# Reshaping a minibinder against a polyketide cyclase

The target was a polyketide cyclase from Amycolatopsis: MARKVIDLRSQFAATPAQLYAVLRDGARWPELTPLGSFELHRPGETEPEGVGAVRVFRTPPFASYEQIVELEPNRRFSYTLLRGFPLRDYRVDAVLTPVGGGTELHWHCEFSPKIPGTGWFYRWFFGYFHAKAVAGLGAGATA

The starting design was a minibinder of 63 residues: MTLEEMMKRIRDHHKGMRAKYKKLAAEAGGEKAELYREYVEDLDEQAKALLIFAKRRKPWIEA

A model of the two together, with the target as the first chain:
């Protein structure tokens, strides 16, 4: 099954701490992106939006159940997709690197389609929303 | 790519894949035919969801 990749690199004046705080605050995302609403479906192991937390972003009729799987304070935010789309092994890694008082963000997503031949559909679909997520992250870090 | 361009490409791709698997289901037998029919059903469900999404996001799409 062919893997699909979305790989984005962006520069922000905001610090890694500012960007990381927005990534960790799911309730902010509907106001920053085309997403409709947010729900903390299950809290994390040690804190609400920590590792193990399941965050649901609803844009009816779509609902994505995203589980936080790896956190490095001010450096990395990683999640998987538990359900909501016919995809397999979906993972996003958002990595923050200090650059000249600001931040370089590396946003990397991989997945494979459940239905052969539909990979390009989801690549285009999530490509749009991930670009909006990156833009929303930047906007949120300055507010 | 604009959301409008993305939605058009998705609709065109969906038509092609649905037609492909519908033909394969008619030509195949047994478990393969059942699998291809399942794909057609999944594609139909996704097409319906995209239509509802587009209707609810019309102002966003036009902006």
């Amino acid at each position: 099954m062919a893997r699909k990749v979305i790989d984005l690199r962006s520069q922000f004046a905001a610090t890694p701490a500012q960007l990381y705080a927005v990534l960790r605050d799911g309730a902010r995302w509907p106001e920053l992106t085309p997403l409709g609403s947010f729900e903390l479906h299950r809290p994390g192991e040690t804190e609400p939006e920590g590792v193990g937390a399941v965050r649901v972003f609803r844009t009816p009729p779509f609902a994505s159940y995203e589980q936080i799987v790896e956190l490095e304070p001010n450096r990395r935010f990683s999640y998987t997709l538990l359900r909501g789309f016919p995809l397999r092994d979906y993972r996003v890694d958002a990595v923050l690197t200090p650059v000249g008082g600001g931040t370089e963000l590396h946003w990397h997503c991989e997945f494979s389609p459940k239905i052969p031949g539909t990979g390009w559909f989801y690549r285009w679909f999530f490509g749009y929303f991930h670009a909006k997520a990156v833009a929303g992250l930047g906007a949120g870090a300055t507010a | 790519m604009t959301l409008e361009e993305m939605m058009k490409r998705i609709r065109d791709h969906h038509k092609g894949m649905r037609a492909k698997y519908k033909k394969l289901a008619a030509e195949a037998g047994g478990e393969k035919a059942e699998l291809y029919r399942e794909y057609v059903e999944d594609l139909d469900e996704q097409a319906k969801a995209l239509l509802i999404f587009a209707k609810r996001r019309k102002p966003w799409i036009e902006a």

The site on the target was largely hydrophobic. A helical stretch carrying F121, Y122, W124, F125, Y128 and F129 followed a loop running from K114 to G117, while L32 to P34, T59 to F62 and P86 completed the surface. The binder met it with two helices.

All structures and outcomes here were predicted by computation, and none was checked in the laboratory. Each candidate was made from the current lead, meaning the best design so far, and compared with it. Below, target residues are labelled as such, and all others belong to the binder.

## 1. Y21S + L50V

Y21S + L50V decreased predicted affinity. In the starting design, Y21 on helix 1 hydrogen-bonded to the backbone of target P116, and L50 on helix 2 lay against target F62 and F125. The candidate could not be placed reliably on the target. Both shorter side chains may have fallen out of reach of their partners, though their effects could not be separated.

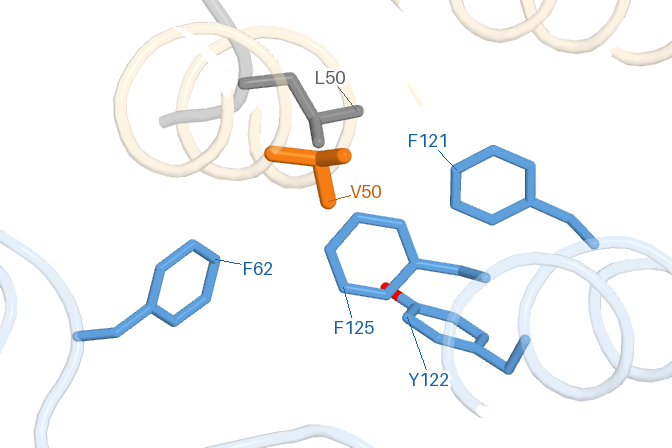
L50V beside target F62, F121, Y122 and F125, with the old side chain gray, the new one orange and target residues blue. Here and below, any dashes link polar atoms that lie close in one sampled model; the text follows the consensus of the predictions, so the two can differ.

## 2. A49D

With A49D, the modelled interface deteriorated. The small methyl group of A49, on helix 2, had rested against target F62, and no dependable binding arrangement emerged for the aspartate version. A carboxylate beside that ring would probably have to shed water without finding a polar partner.

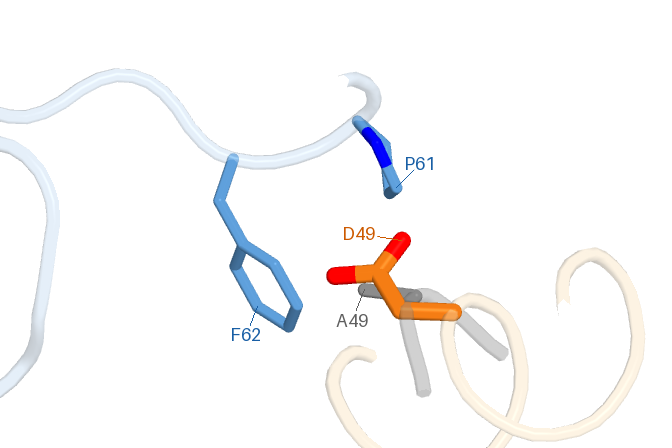
A49D laid onto the earlier design's pose, near target P61 and F62.

## 3. I10M + W60V

Predicted affinity held about level after I10M + W60V. On helix 1, methionine kept the isoleucine's contacts with target F121 and F125 and also reached target Y122. On helix 2, valine gave up the tryptophan's contact with target P34. Elsewhere, H14 gained a hydrogen bond to target Y122 and D42 parted from target I115. Gains and losses may have cancelled, and neither swap was kept.

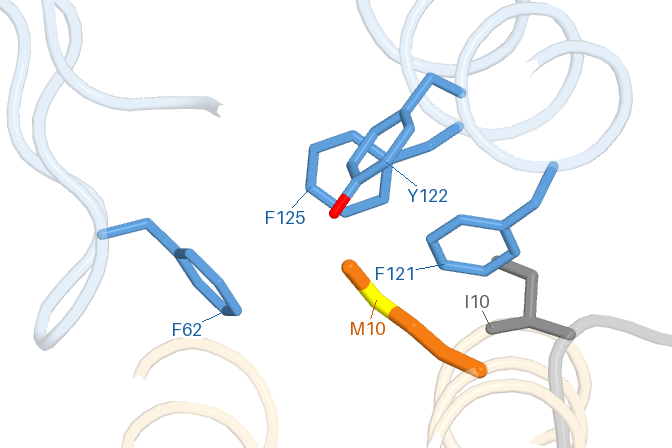
I10M among target F62, F121, Y122 and F125.

## 4. Y21D + F53I

The pair Y21D + F53I brought a decrease in predicted affinity. It removed the tyrosine that bonded to the backbone of target P116, along with the helix 2 ring that touched target T59, F62 and F129. The resulting placement was too uncertain to read new contacts from. This result and candidate 1 together suggested a role for the long reach of Y21, although each included another swap.

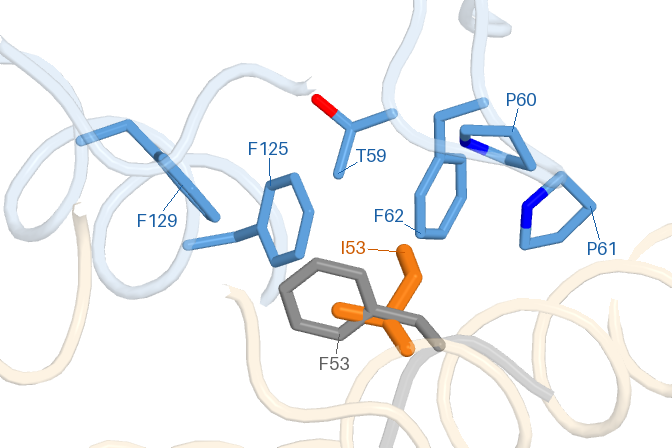
F53I overlaid on the earlier design's pose, with target T59, F62, F125 and F129.

## 5. I10L + Q46I

I10L + Q46I left the modelled interface about as good as before. Leucine met target F121 and F125 just as I10 had. On helix 2, I46 preserved the glutamine's packing against target P86 but could not make its hydrogen bond to target Y122, and D42 lost touch with target I115. That hydrogen bond seemed dispensable in this setting. The starting design remained the current lead.

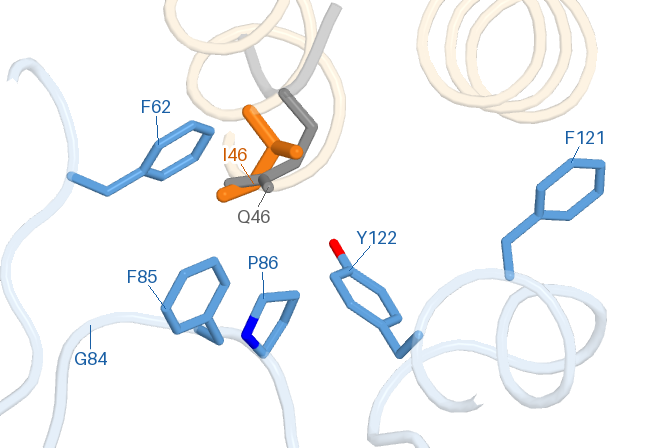
Q46I near target F62, P86, F121 and Y122.

## 6. L43Y

Predicted affinity decreased with L43Y. The leucine, on helix 2, had only grazed target T118, and the tyrosine version gave no trustworthy picture of the complex. So light a contact did not explain the loss, though there may have been too little room for a larger, rigid ring.

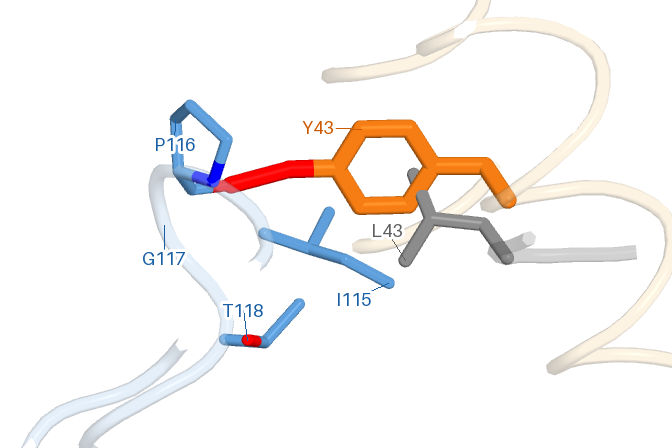
L43Y alongside target I115, P116, G117 and T118.

## 7. H14F

H14F increased predicted affinity. The histidine, on helix 1, had lacked a consistent partner, whereas phenylalanine settled against target T118. M17 also reached that threonine, and I10 and H13 picked up target W120. In exchange, M1, L3 and I10 let go of target W124, Y128 and F125, respectively. A nonpolar ring plausibly suited this hydrophobic surface better than a polar imidazole. The candidate became the current lead, carrying F14 forward.

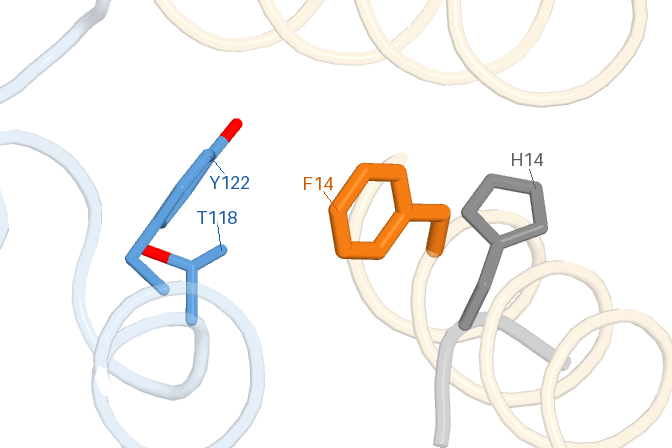
H14F with target T118 and Y122.

## 8. I52V

After I52V, predicted affinity was essentially unchanged. Valine, a methylene smaller, still touched target P61 from helix 2, and R57 gained a contact with target T59. Either branched side chain apparently sufficed to cover the proline. The current lead kept I52.

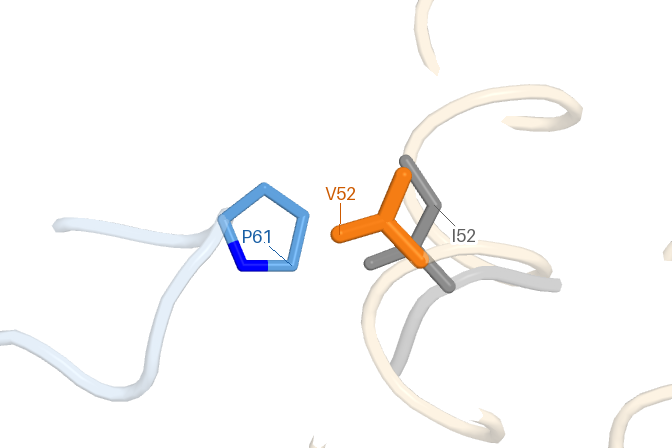
I52V next to target P61.

## 9. R56V

R56V made no appreciable difference to predicted affinity. In the current lead, this helix 2 arginine only brushed target P60, and valine found no lasting partner. There was probably little to lose here, and the swap was not adopted.

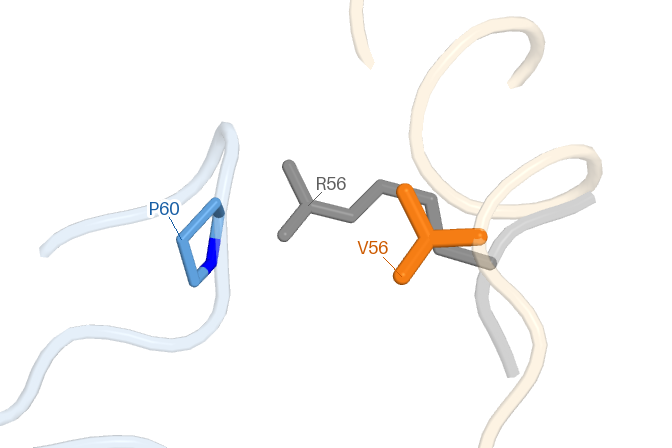
R56V beside target P60.

## 10. Q46D + F53M

With Q46D + F53M, the modelled interface deteriorated sharply. Q46 had touched target P86 and hydrogen-bonded to target Y122, while F53 had lain against target T59, F62 and F129. No reliable arrangement was found for the candidate. Since isoleucine had been tolerated at position 46, a charge in nonpolar surroundings was a likelier problem than a missing hydrogen bond. A contribution from F53M could not be excluded.

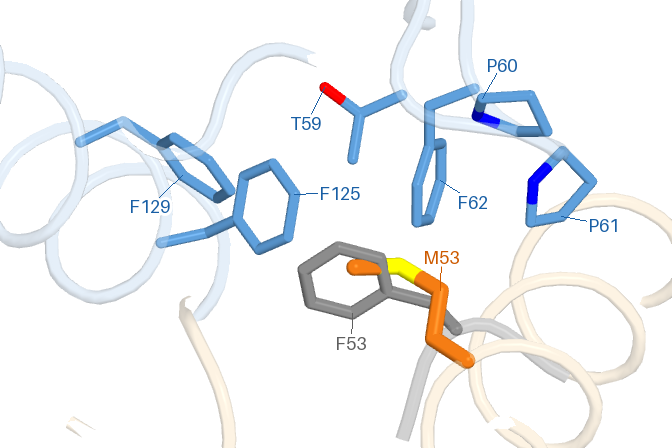
F53M among target T59, F62, F125 and F129.

## 11. H13S + F53Y

H13S + F53Y kept predicted affinity roughly where it was. On helix 1, serine lost the histidine's hydrogen bond to the backbone of target G117, and packing against target W120 faded to a light touch. Y53 stayed against target T59 and F62 but no longer met target F129. These losses appeared affordable, but neither swap was carried forward.

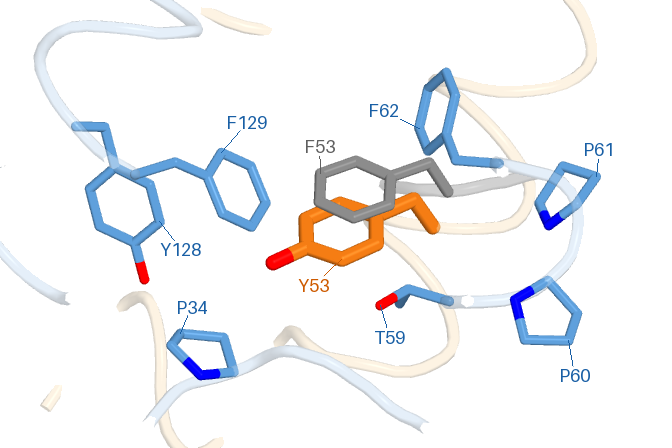
F53Y with target P34, T59, F62, Y128 and F129.

## 12. R57N + A63Q

With R57N + A63Q, predicted affinity increased greatly. R57, on helix 2, had hydrogen-bonded to the backbone of target P34, whereas asparagine only skimmed target P34 and T59. At the binder's C-terminus, where A63 had no regular partner, Q63 made a backbone hydrogen bond to target K132.

At the other terminus, M1 came to lie against target W124 and Y128, with a backbone hydrogen bond to the latter. Meanwhile, I10 and H13 left target W120, and F14 left target T118. Such scattered changes suggested that the binder had reseated with both ends engaged, though neither swap could be credited alone. Both joined F14 in the current lead.

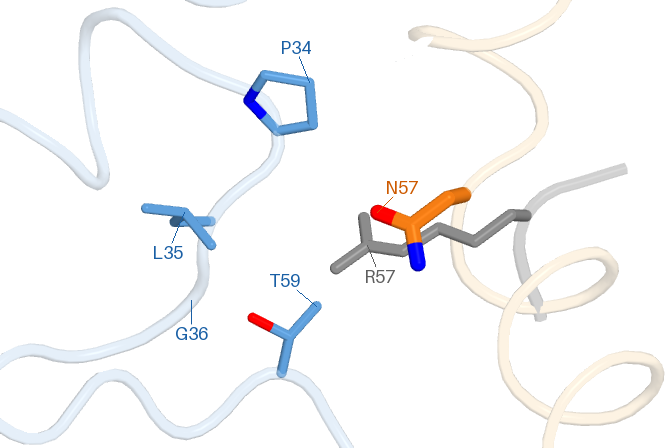
R57N near target P34, L35, G36 and T59.

## 13. M6E

M6E caused a large decrease in predicted affinity. From helix 1, methionine had nestled among target W124, Y128 and F129, of which glutamate retained only the tryptophan. M1 also lost its packing and its hydrogen bond. New contacts from M7, F14 and W60 to target W124, T118 and Y128, respectively, did not make up for this. The aromatic cluster probably favored a flexible, nonpolar chain over a charged one of similar length.

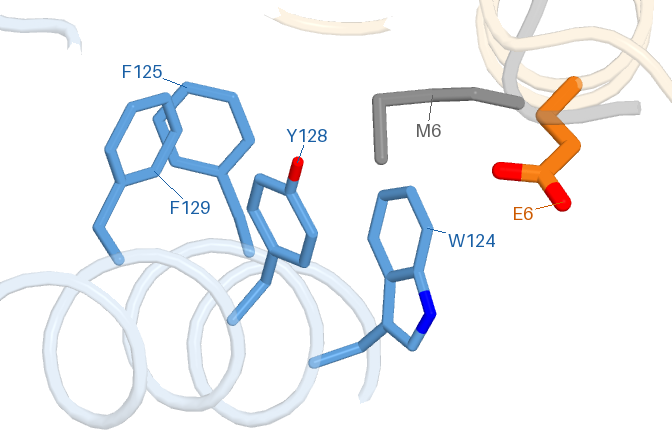
M6E against target W124, F125, Y128 and F129.

## 14. H13I

The modelled interface deteriorated markedly with H13I. In the current lead, histidine leaned on target F121, but isoleucine met target W120 instead. M1 lost its hydrogen bond to target Y128, F14 separated from target Y122, and W60 replaced M6 against target F129. Serine had been tolerated here in a paired swap on an earlier lead, so the trouble may have been isoleucine's branched bulk shifting the helix, more than the absence of histidine.

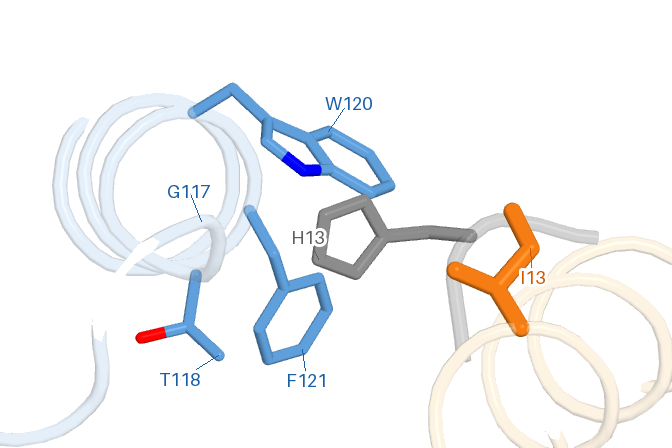
H13I with target G117, T118, W120 and F121.

## 15. R9K + Y39R

R9K + Y39R had little effect on predicted affinity. On helix 1, lysine took over the arginine's contact with target W124. On helix 2, R39 lay along target I115 and P116, as tyrosine had. W60 traded target L32 for target L35 and F129. The hydrocarbon stems of the new side chains likely supplied comparable packing, and the current lead stood.

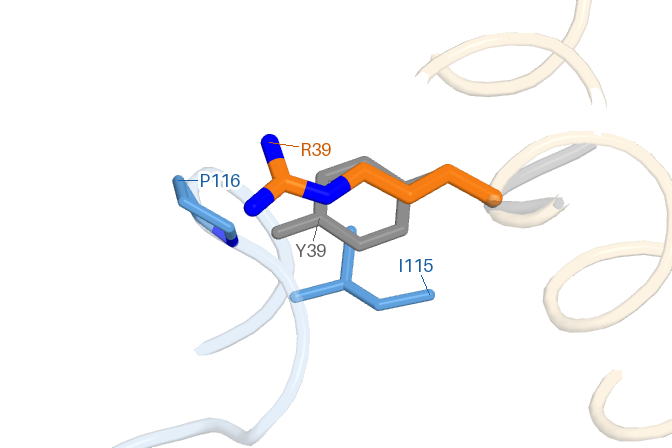
Y39R beside target I115 and P116.

## 16. D42E + F53Y

Under D42E + F53Y, the modelled interface neither improved nor deteriorated noticeably. Glutamate, on helix 2, preserved the aspartate's salt bridge to target K114 and its contact with target I115, adding some packing against the lysine. Y53 matched the phenylalanine's contacts with target T59, F62, F125 and F129. These conservative swaps seemed to reproduce the existing chemistry, and neither was retained.

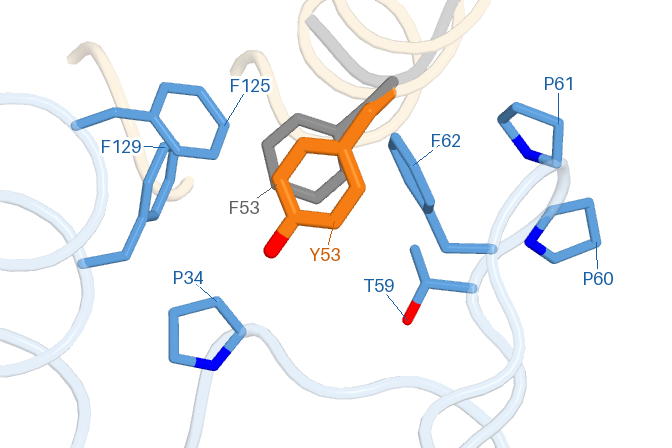
F53Y amid target T59, F62, F125 and F129.

## 17. R56V

R56V, now made on the lead carrying N57 and Q63, again left predicted affinity about the same. Arginine had rested on target P60, which valine scarcely reached, and Q63 lost its backbone hydrogen bond to target K132. Neither interaction appeared essential, which cautioned against attributing the gain in candidate 12 to that bond alone. R56 stayed.

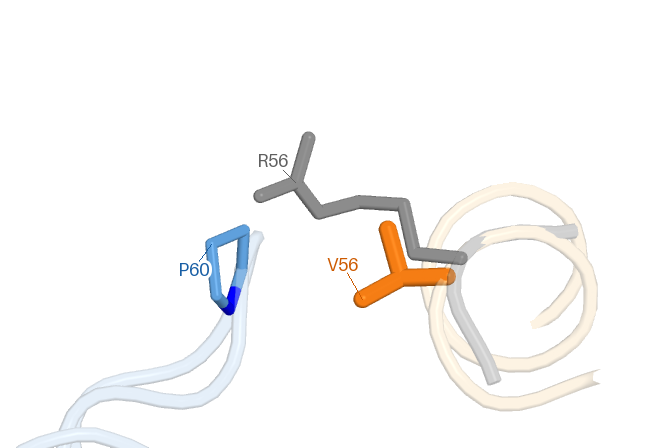
R56V and neighboring target P60.

## 18. F53G + N57M

Predicted affinity hardly moved with F53G + N57M. The phenylalanine had spanned target T59, F62, F125 and F129, while glycine made only glancing contact with target P60, P61 and F62. One helical turn along, methionine engaged target T59 and F129, where asparagine had barely met the surface. W60 lost its packing against target K132, and Q63 its bond to that residue. M57 may have filled part of the space vacated by the ring, but F53G was not tried alone. The current lead was unchanged.

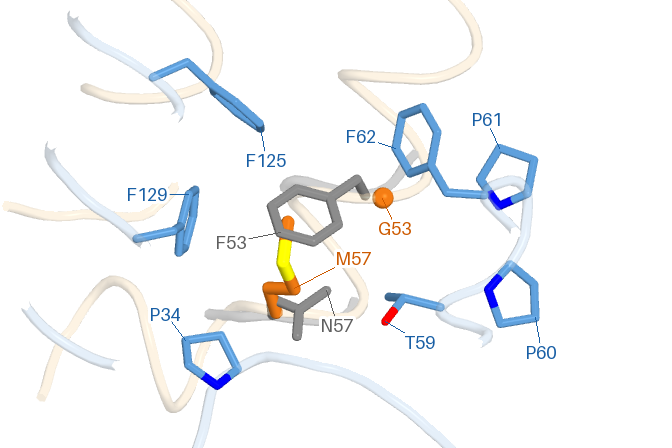
F53G + N57M with target P34, T59, F62, F125 and F129.

## 19. F14R + L50I

F14R + L50I decreased predicted affinity steeply. F14 had pressed against target F121 and Y122, whereas arginine held no stable contact. L50 had reached target F62, F121, Y122 and F125, but isoleucine kept only target F121. M1, M6 and W60 also lost interactions, while I10, R56 and I61 gained some. Added charge and altered branching could each have disturbed the aromatic center of the interface, and both swaps were dropped.

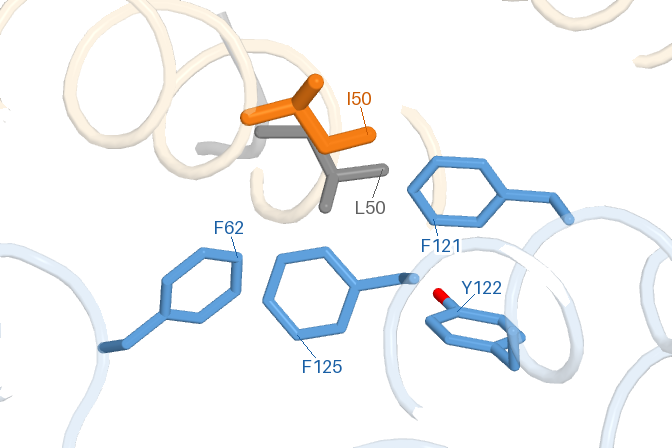
L50I among target F62, F121, Y122 and F125.

## The resulting design

The best design overall was candidate 12, which carried H14F + R57N + A63Q. Its interface was modelled with confidence, and its predicted affinity was far above that of the start.

Its sequence was: MTLEEMMKRIRDHFKGMRAKYKKLAAEAGGEKAELYREYVEDLDEQAKALLIFAKRNKPWIEQ

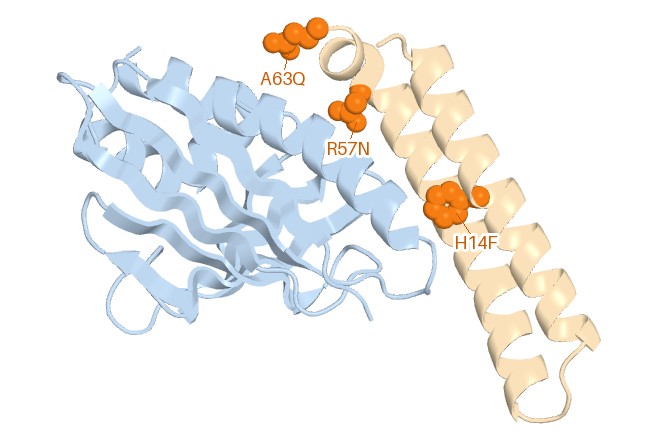
The whole final complex, with the target pale blue, the binder pale orange and the side chains from H14F + R57N + A63Q as orange spheres.

## What this target wants from a binder

The predictions favored nonpolar side chains over the target's aromatic surface. M6 served target W124, Y128 and F129, while I10, F14 and L50 gathered around target F121, with L50 extending to target F62 and F125. Single swaps gave the clearest support for methionine at position 6 and phenylalanine at 14. N57 and Q63 were favored as a pair, in a model where M1, W60 and I61 also engaged the target.

Around this center, the favored design offered Y21 to the backbone of target P116, an acidic residue at 42 to target K114, and an uncharged residue at 46 to target P86. Position 53 accepted phenylalanine or tyrosine, and even glycine when accompanied by M57. Positions 9, 10, 39, 52 and 56 tolerated the alternatives tried.

The predictions disfavored acidic residues at 6 and 49, isoleucine at 13 and tyrosine at 43. Less certainly, because the evidence came from paired swaps, they also argued against short polar replacements for Y21, arginine at 14, aspartate at 46 and β-branched substitutes for L50.